Stepwise changes to a minibinder for an AsnC/Lrp protein

The target was a bacterial transcription regulator AsnC/Lrp ligand binding domain-containing protein.

Target sequence: MMSAYVLVQLGDVSGWSDVDELHHALHAVSGVKTVHLLAGPTDIMLYVEAADQMGLVNVVAAVRGLKGVRSTDTRIVMPM

Starting binder sequence: SVPELDRQLKSMFRANGLDEFLDGLAVLEATPEPVVIRLRPAPDEGPLSEEDQRRYLKALNVIVAFMAEVIEEARRAAQ

Predicted starting complex, target first:
Amino acid sequence: MMSAYVLVQLGDVSGWSDVDELHHALHAVSGVKTVHLLAGPTDIMLYVEAADQMGLVNVVAAVRGLKGVRSTDTRIVMPM
Amino acid sequence: SVPELDRQLKSMFRANGLDEFLDGLAVLEATPEPVVIRLRPAPDEGPLSEEDQRRYLKALNVIVAFMAEVIEEARRAAQ
């Protein structure tokens, strides 16, 4: 089990409807548990749980492939 | 300490030929949040190719090995 926060920077999005569509698409990615829009330099924060390393790769690859996503940054949680 | 862990992890990445990740790799501690490891994918922007995904998987495997070492060291120190 791997837990991570994935920080997302948006690219060329126009208007709230594009952001809302992306929000729904992010929730549909298997392993994404929460999706929060942020005010600040990072646009969206995802909380992700994956069964293993390949699962986390699959989440990041899926997110990077979505329209409107410019870049991502992964913050892997160290277990106790 | 966090600086020691950061150096150890970066050394492991260099040893595994994963230098393309070093600029985006860090061990971070933010109060009150838990200790996290930052790993930005390479490349910085755009979709990840199949090769990019294989490289990212290799990087994550090193991170898992690192976390296992840290946990074992902490366990030994508690004995």

All structures and binding effects described here were computed, and would need to be confirmed by experiment.

1. Bearing E45W and L60N, the binder was predicted to bind far less strongly than the starting design, which remained the working design. Loop residue E45 had formed a salt bridge with target R70, and helical L60 had rested against target Q53, L56 and I76. The mutant could not be placed reliably, so either the lost charge or the lost hydrophobic surface may have been responsible.

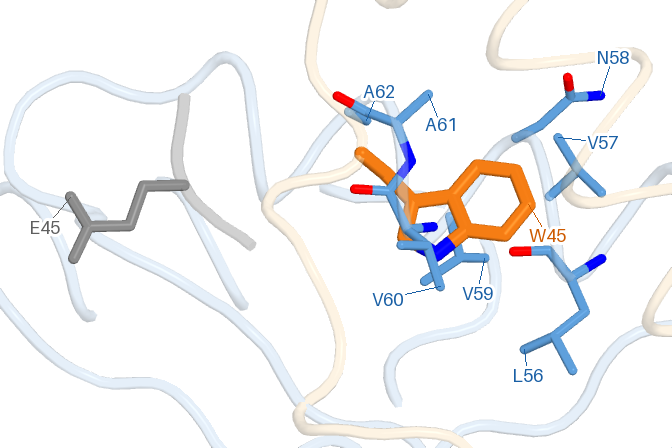
E45W laid onto the earlier pose, with the old side chain gray, the new one orange and target L56 to A62 blue. These views use one predicted model apiece and draw its polar contacts as dashes; the discussion ignores those that don't recur across predictions.

2. Carrying P32D and I71R, the binder was expected to bind far better, and became the working design. Loop position 32 still made no lasting contact, and helical position 71 still only grazed target P79. Binder R38 gained a salt bridge with target D73, while some packing against target V77 and M78 disappeared. Both changes added charge, but their own contacts did not explain the gain.

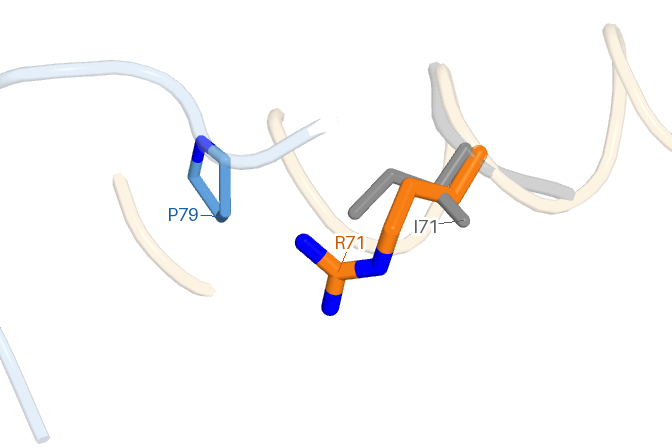
I71R beside target P79.

3. For the P41Q/V64H mutant, predicted binding deteriorated. Loop position 41 stayed marginal to the interface. Helical V64 had contacted target M2 and Q53, whereas histidine kept only Q53. A polar ring may suit the methionine less well, although neither change was isolated.

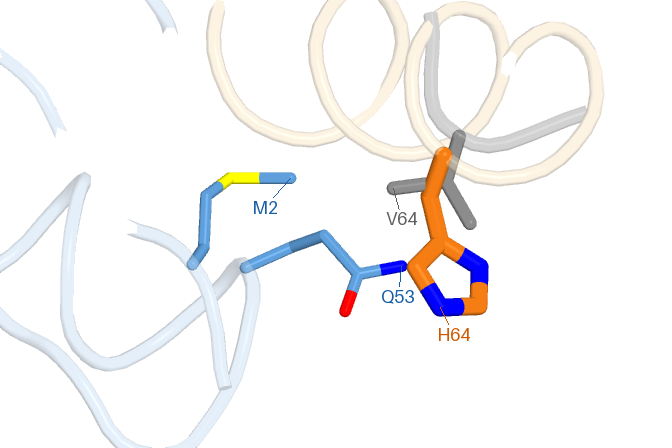
V64H with target M2 and Q53.

4. With R38E and L60V, the binder was computed to bind less strongly. Reversing the charge at strand position 38 moved its salt bridge from target D73 to R75, leaving a like-charged neighbour either way. The shorter V60 lost target L56 and I76 while gaining M2, so poorer hydrophobic packing possibly contributed.

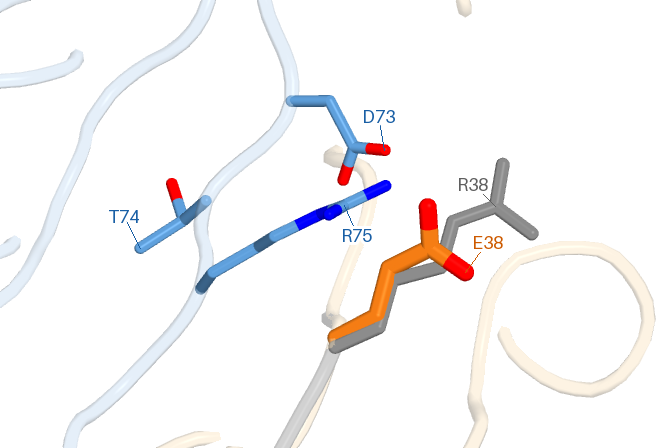
R38E opposite target D73, T74 and R75.

5. Carrying R40Y and G46K, the binder bound far worse than the working design in the prediction. Y40 retained contact with target D73 and added T72. Further along the loop, K46 lost glycine's backbone hydrogen bond to target R70, and binder P43 and E45 lost theirs to target R64, suggesting a distorted loop.

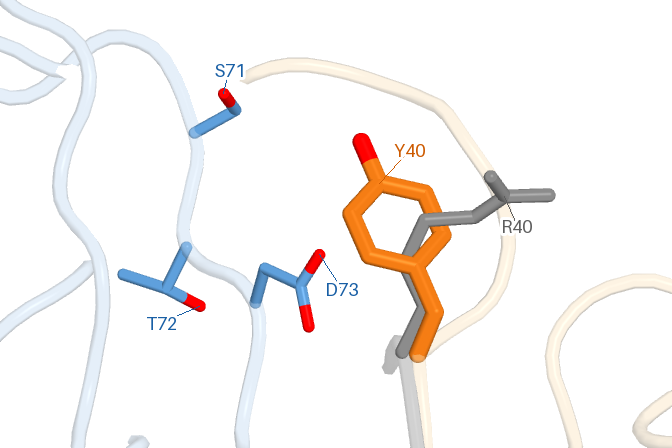
R40Y with target S71, T72 and D73.

6. For the I37V mutant, modelled binding deteriorated sharply. This strand position kept its backbone hydrogen bond with target I76, while binder V36 lost contact with target I76 and V77. These shifts did not clearly explain so large a cost for removing one carbon.

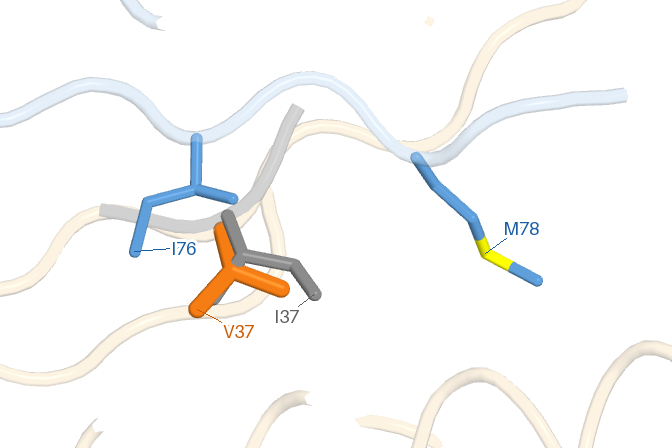
I37V near target I76 and M78.

7. Bearing G46L, the binder was predicted to bind far less strongly. Leucine lay against target R64 and R70 but forfeited glycine's backbone hydrogen bonds to both, and binder E45 lost its salt bridge. Glycine, which adopts backbone angles unfavorable to other residues, probably allowed the loop to make those bonds.

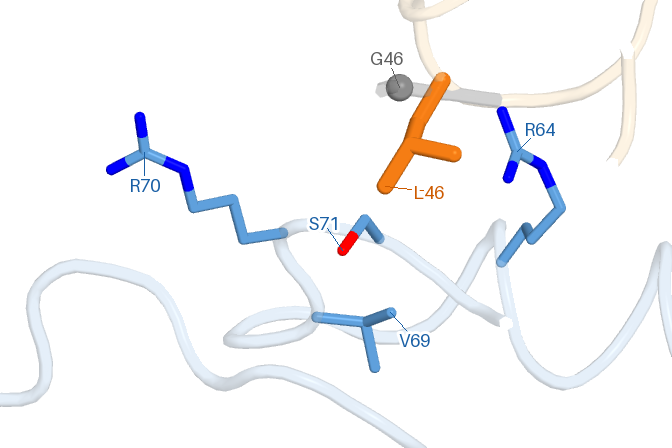
G46L among target R64, V69, R70 and S71.

8. Carrying V36I, the binder was expected to bind worse than the working design. In the strand, valine had touched target R75, I76 and V77, whereas isoleucine no longer met I76. The larger side chain found no new partner and may have fitted less well against the target strand.

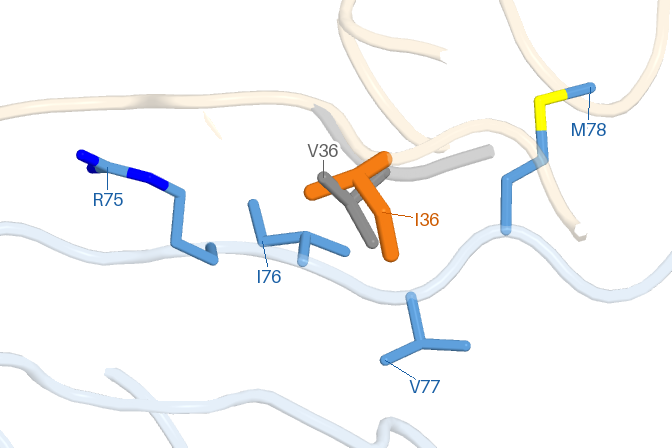
V36I alongside target R75 to M78.

9. For the L39Y mutant, computed binding fell steeply. The strand's backbone hydrogen bond to target T74 survived, while the salt bridge with target D73 passed from binder R38 to R40. The bulkier, more polar tyrosine may have been hard to accommodate, though its own contacts did not show why.

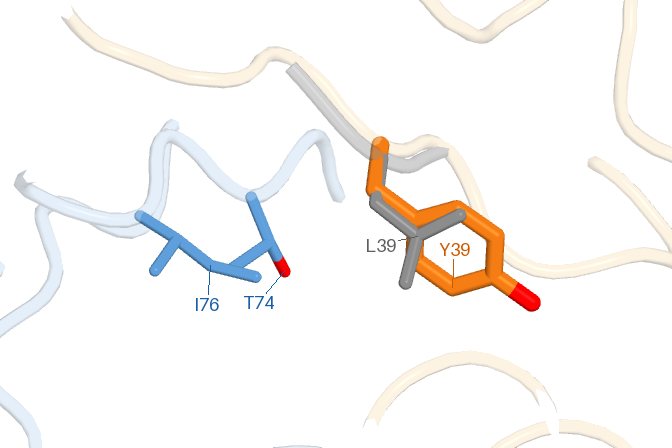
L39Y with target T74 and I76.

10. With L48W and L57E, the binder was modelled as binding less strongly. Tryptophan extended the loop's packing from target R64 to V60 and A61, but binder E45 and G46 each lost a backbone hydrogen bond. In the helix, E57 lost target Q53 and placed a charge against the nonpolar target M54 and V57. Either change could have been costly.

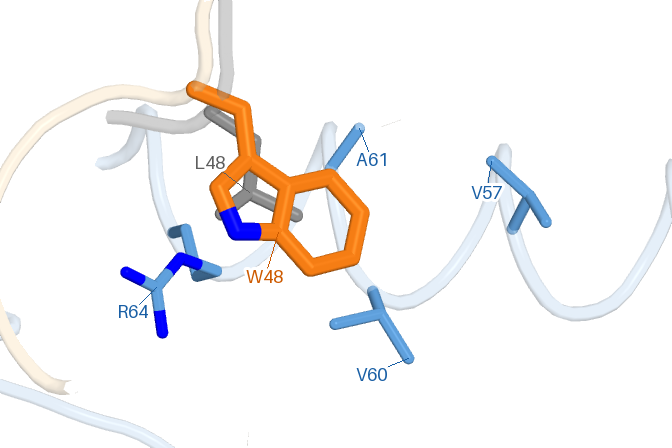
L48W near target V57, V60, A61 and R64.

11. Carrying G46D and P47D, the binder was predicted to bind far worse. Neither loop aspartate formed a salt bridge with the nearby target arginines. Position 47 remained peripheral, and position 46 lost its backbone hydrogen bonds to target R64 and R70, again consistent with a need for glycine.

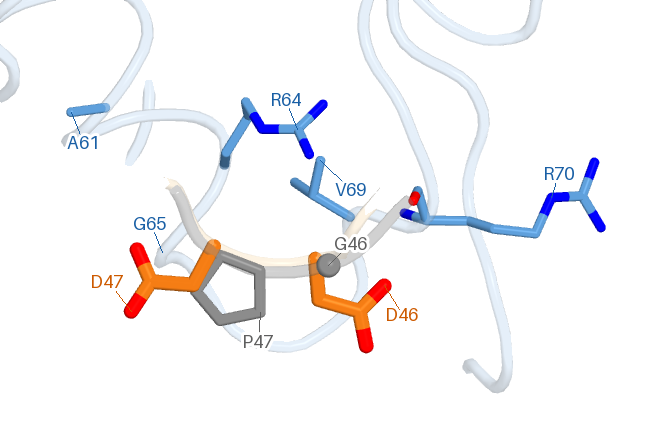
G46D and P47D with target R64, G65, V69 and R70.

12. For the P41F mutant, predicted binding declined. The loop proline had lightly brushed target V60, R64, T72 and D73, whereas phenylalanine skimmed only R64. Binder L48 gained packing and I63 lost some, suggesting that the ring shifted the interface without finding a pocket of its own.

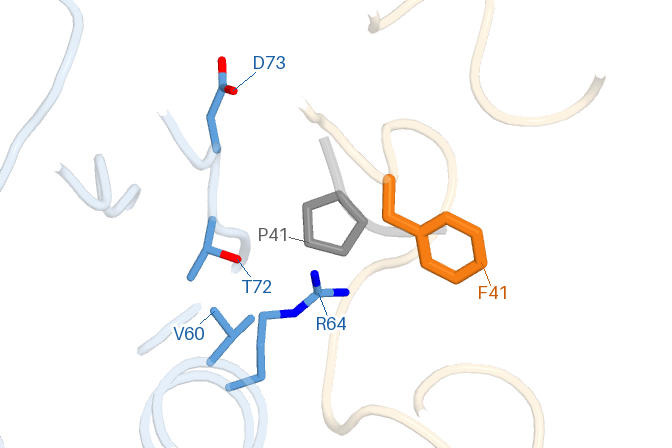
P41F among target V60, R64, T72 and D73.

13. Bearing V35L and P41S, the binder was expected to bind with about unchanged strength, and neither change was kept. L35 preserved the strand's backbone hydrogen bond and packing with target M78, while the small S41 hydrogen-bonded to target R64. Binder V36 lost the same contacts as in the I37V mutant, so their loss alone seemed insufficient to explain that earlier result.

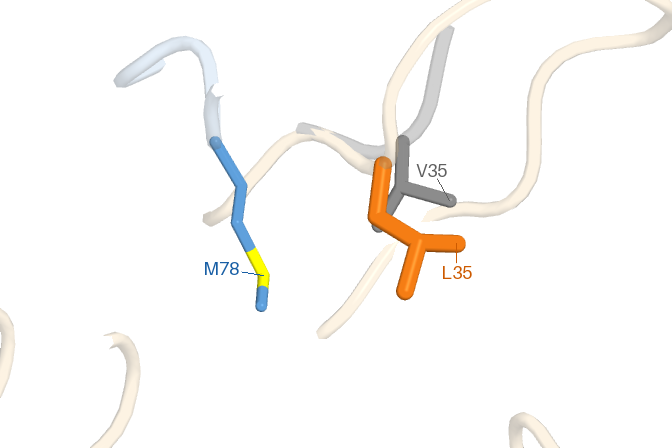
V35L beside target M78.

14. Carrying R38E and P41D, the binder was computed to bind far worse than the working design. E38 again paired with target R75, and D41 hydrogen-bonded to target T72. However, both acidic residues lay near target D73, and repulsion may have outweighed the new bonds.

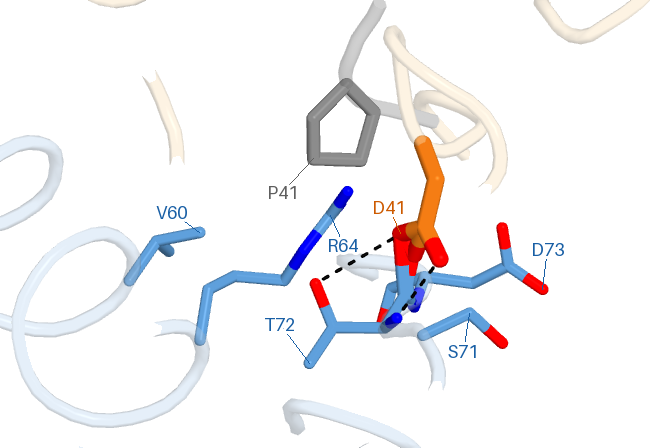
P41D with target R64, T72 and D73.

15. For the R40K/Y56H mutant, modelled binding deteriorated. K40 preserved the loop's positive charge and contact with target D73. Helical H56 still lay against target V57 and V60 but lacked tyrosine's hydrogen bond to target T74. Histidine's shorter reach was a plausible cause, though it was not tested alone.

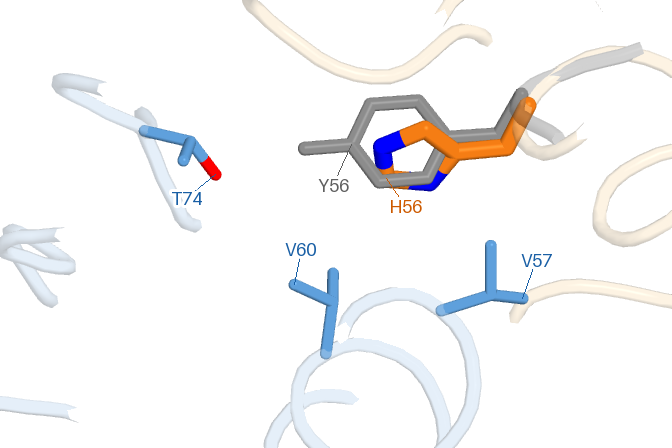
Y56H with target V57, V60 and T74.

16. With P43L and R71V, the binder was predicted to bind far less strongly. Loop residue P43 had made a backbone hydrogen bond to target R64, whereas leucine made no stable contact. Position 71 grazed target P79 as before. Losing proline's rigidity, arginine's charge or both may have mattered.

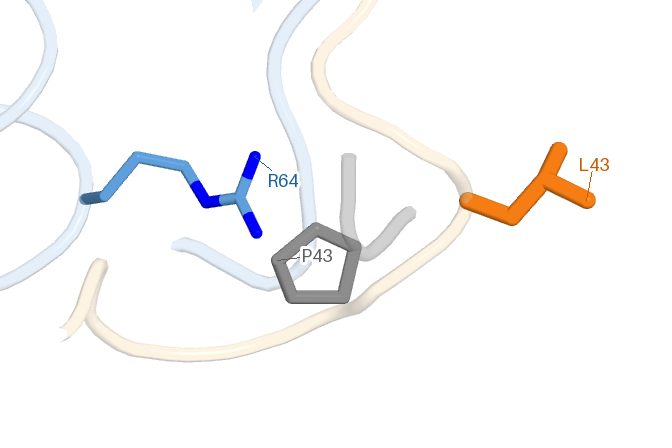
P43L near target R64.

17. Carrying D44K, the binder was expected to bind better, and this mutant became the working design. Loop positions 44 and 45 lost their backbone hydrogen bonds to target R64, while binder P41 settled against target R64 and binder L48 against target A61. Lysine itself hardly met the target, so the benefit may have come from a repositioned loop.

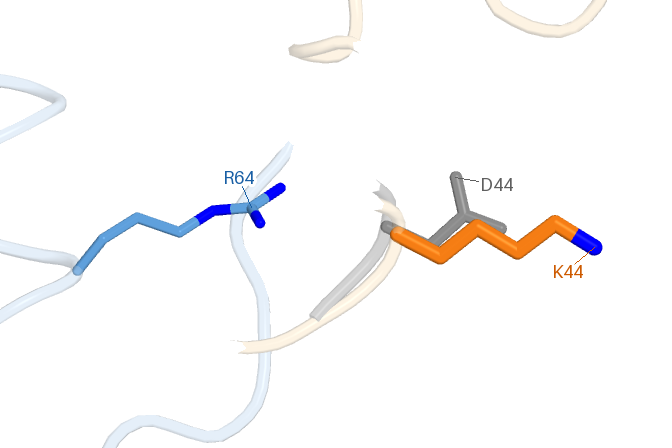
D44K near target R64.

18. For the P34R/E50P mutant, predicted binding improved, and both changes were kept. Unlike the proline, R34 leaned on target V77. Binder E33 gained a backbone hydrogen bond with target M80 and binder L39 reached target I76, although binder V36 lost some packing. Helical position 50 had no persistent contact before or after. Removing a strand proline may have extended the pairing with the target, but a contribution from P50 could not be excluded.

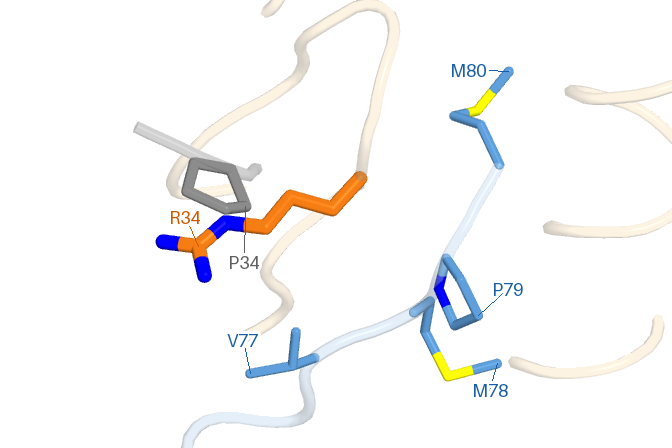
P34R with target V77 to M80, the old binder laid onto the new pose.

19. Bearing E45M and L57F, the binder was computed to bind about as strongly as the working design, which was retained. Loop residue M45 still contacted target R70, and helical F57 met target Q53, M54 and V57 as leucine had. The preserved packing suggested that both sites tolerated these nonpolar replacements.

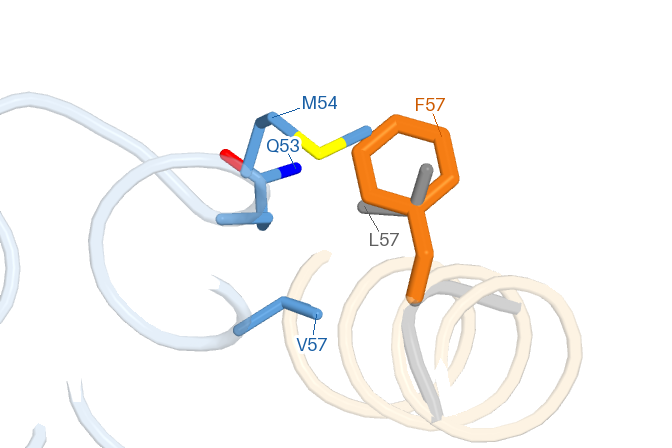
L57F with target Q53, M54 and V57.

The best design was mutant 18, which combined P32D, P34R, D44K, E50P and I71R. It had a confidently modelled interface and was predicted to bind far better than the starting design.

Final binder sequence: SVPELDRQLKSMFRANGLDEFLDGLAVLEATDERVVIRLRPAPKEGPLSPEDQRRYLKALNVIVAFMAEVREEARRAAQ

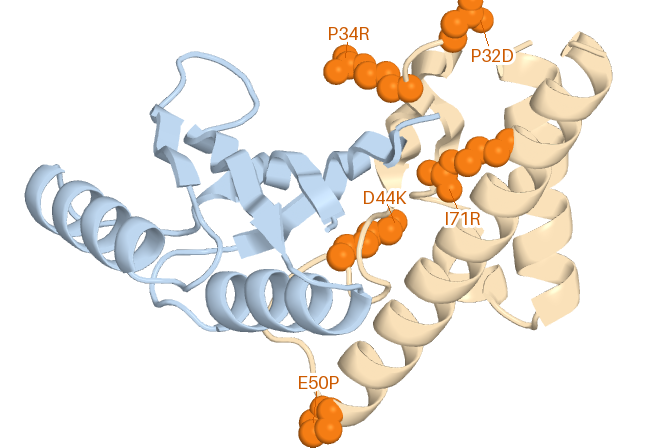
The final complex, with the target pale blue, the binder pale orange and the changed side chains as orange spheres.

Overall, the predictions favored a binder that gripped this target with a strand, a loop and a helix. Binder positions 33, 35, 37 and 39 paired through their backbones with target M80, M78, I76 and T74. Even so, side chains mattered: binder V36, I37 and L39 were each preferred to the replacement tried, and R38 supplied a positive partner for target D73. The loop held target R64 and R70, and fared best with glycine at 46, a compact residue at 41, proline at 43 and lysine rather than aspartate at 44. On the helix, the favored designs kept Y56, which reached target T74, and hydrophobic residues at 57, 60 and 64 against the target surface from Q53 to V57. They also carried D32 with R71, and R34 with P50, whose benefits were established only in pairs.

The predictions argued against replacing binder G46 or placing aromatic rings at 39 or 41. Less certainly, since the evidence came from double mutants, they also disfavored acidic residues near target D73 and polar residues on the helix's hydrophobic face.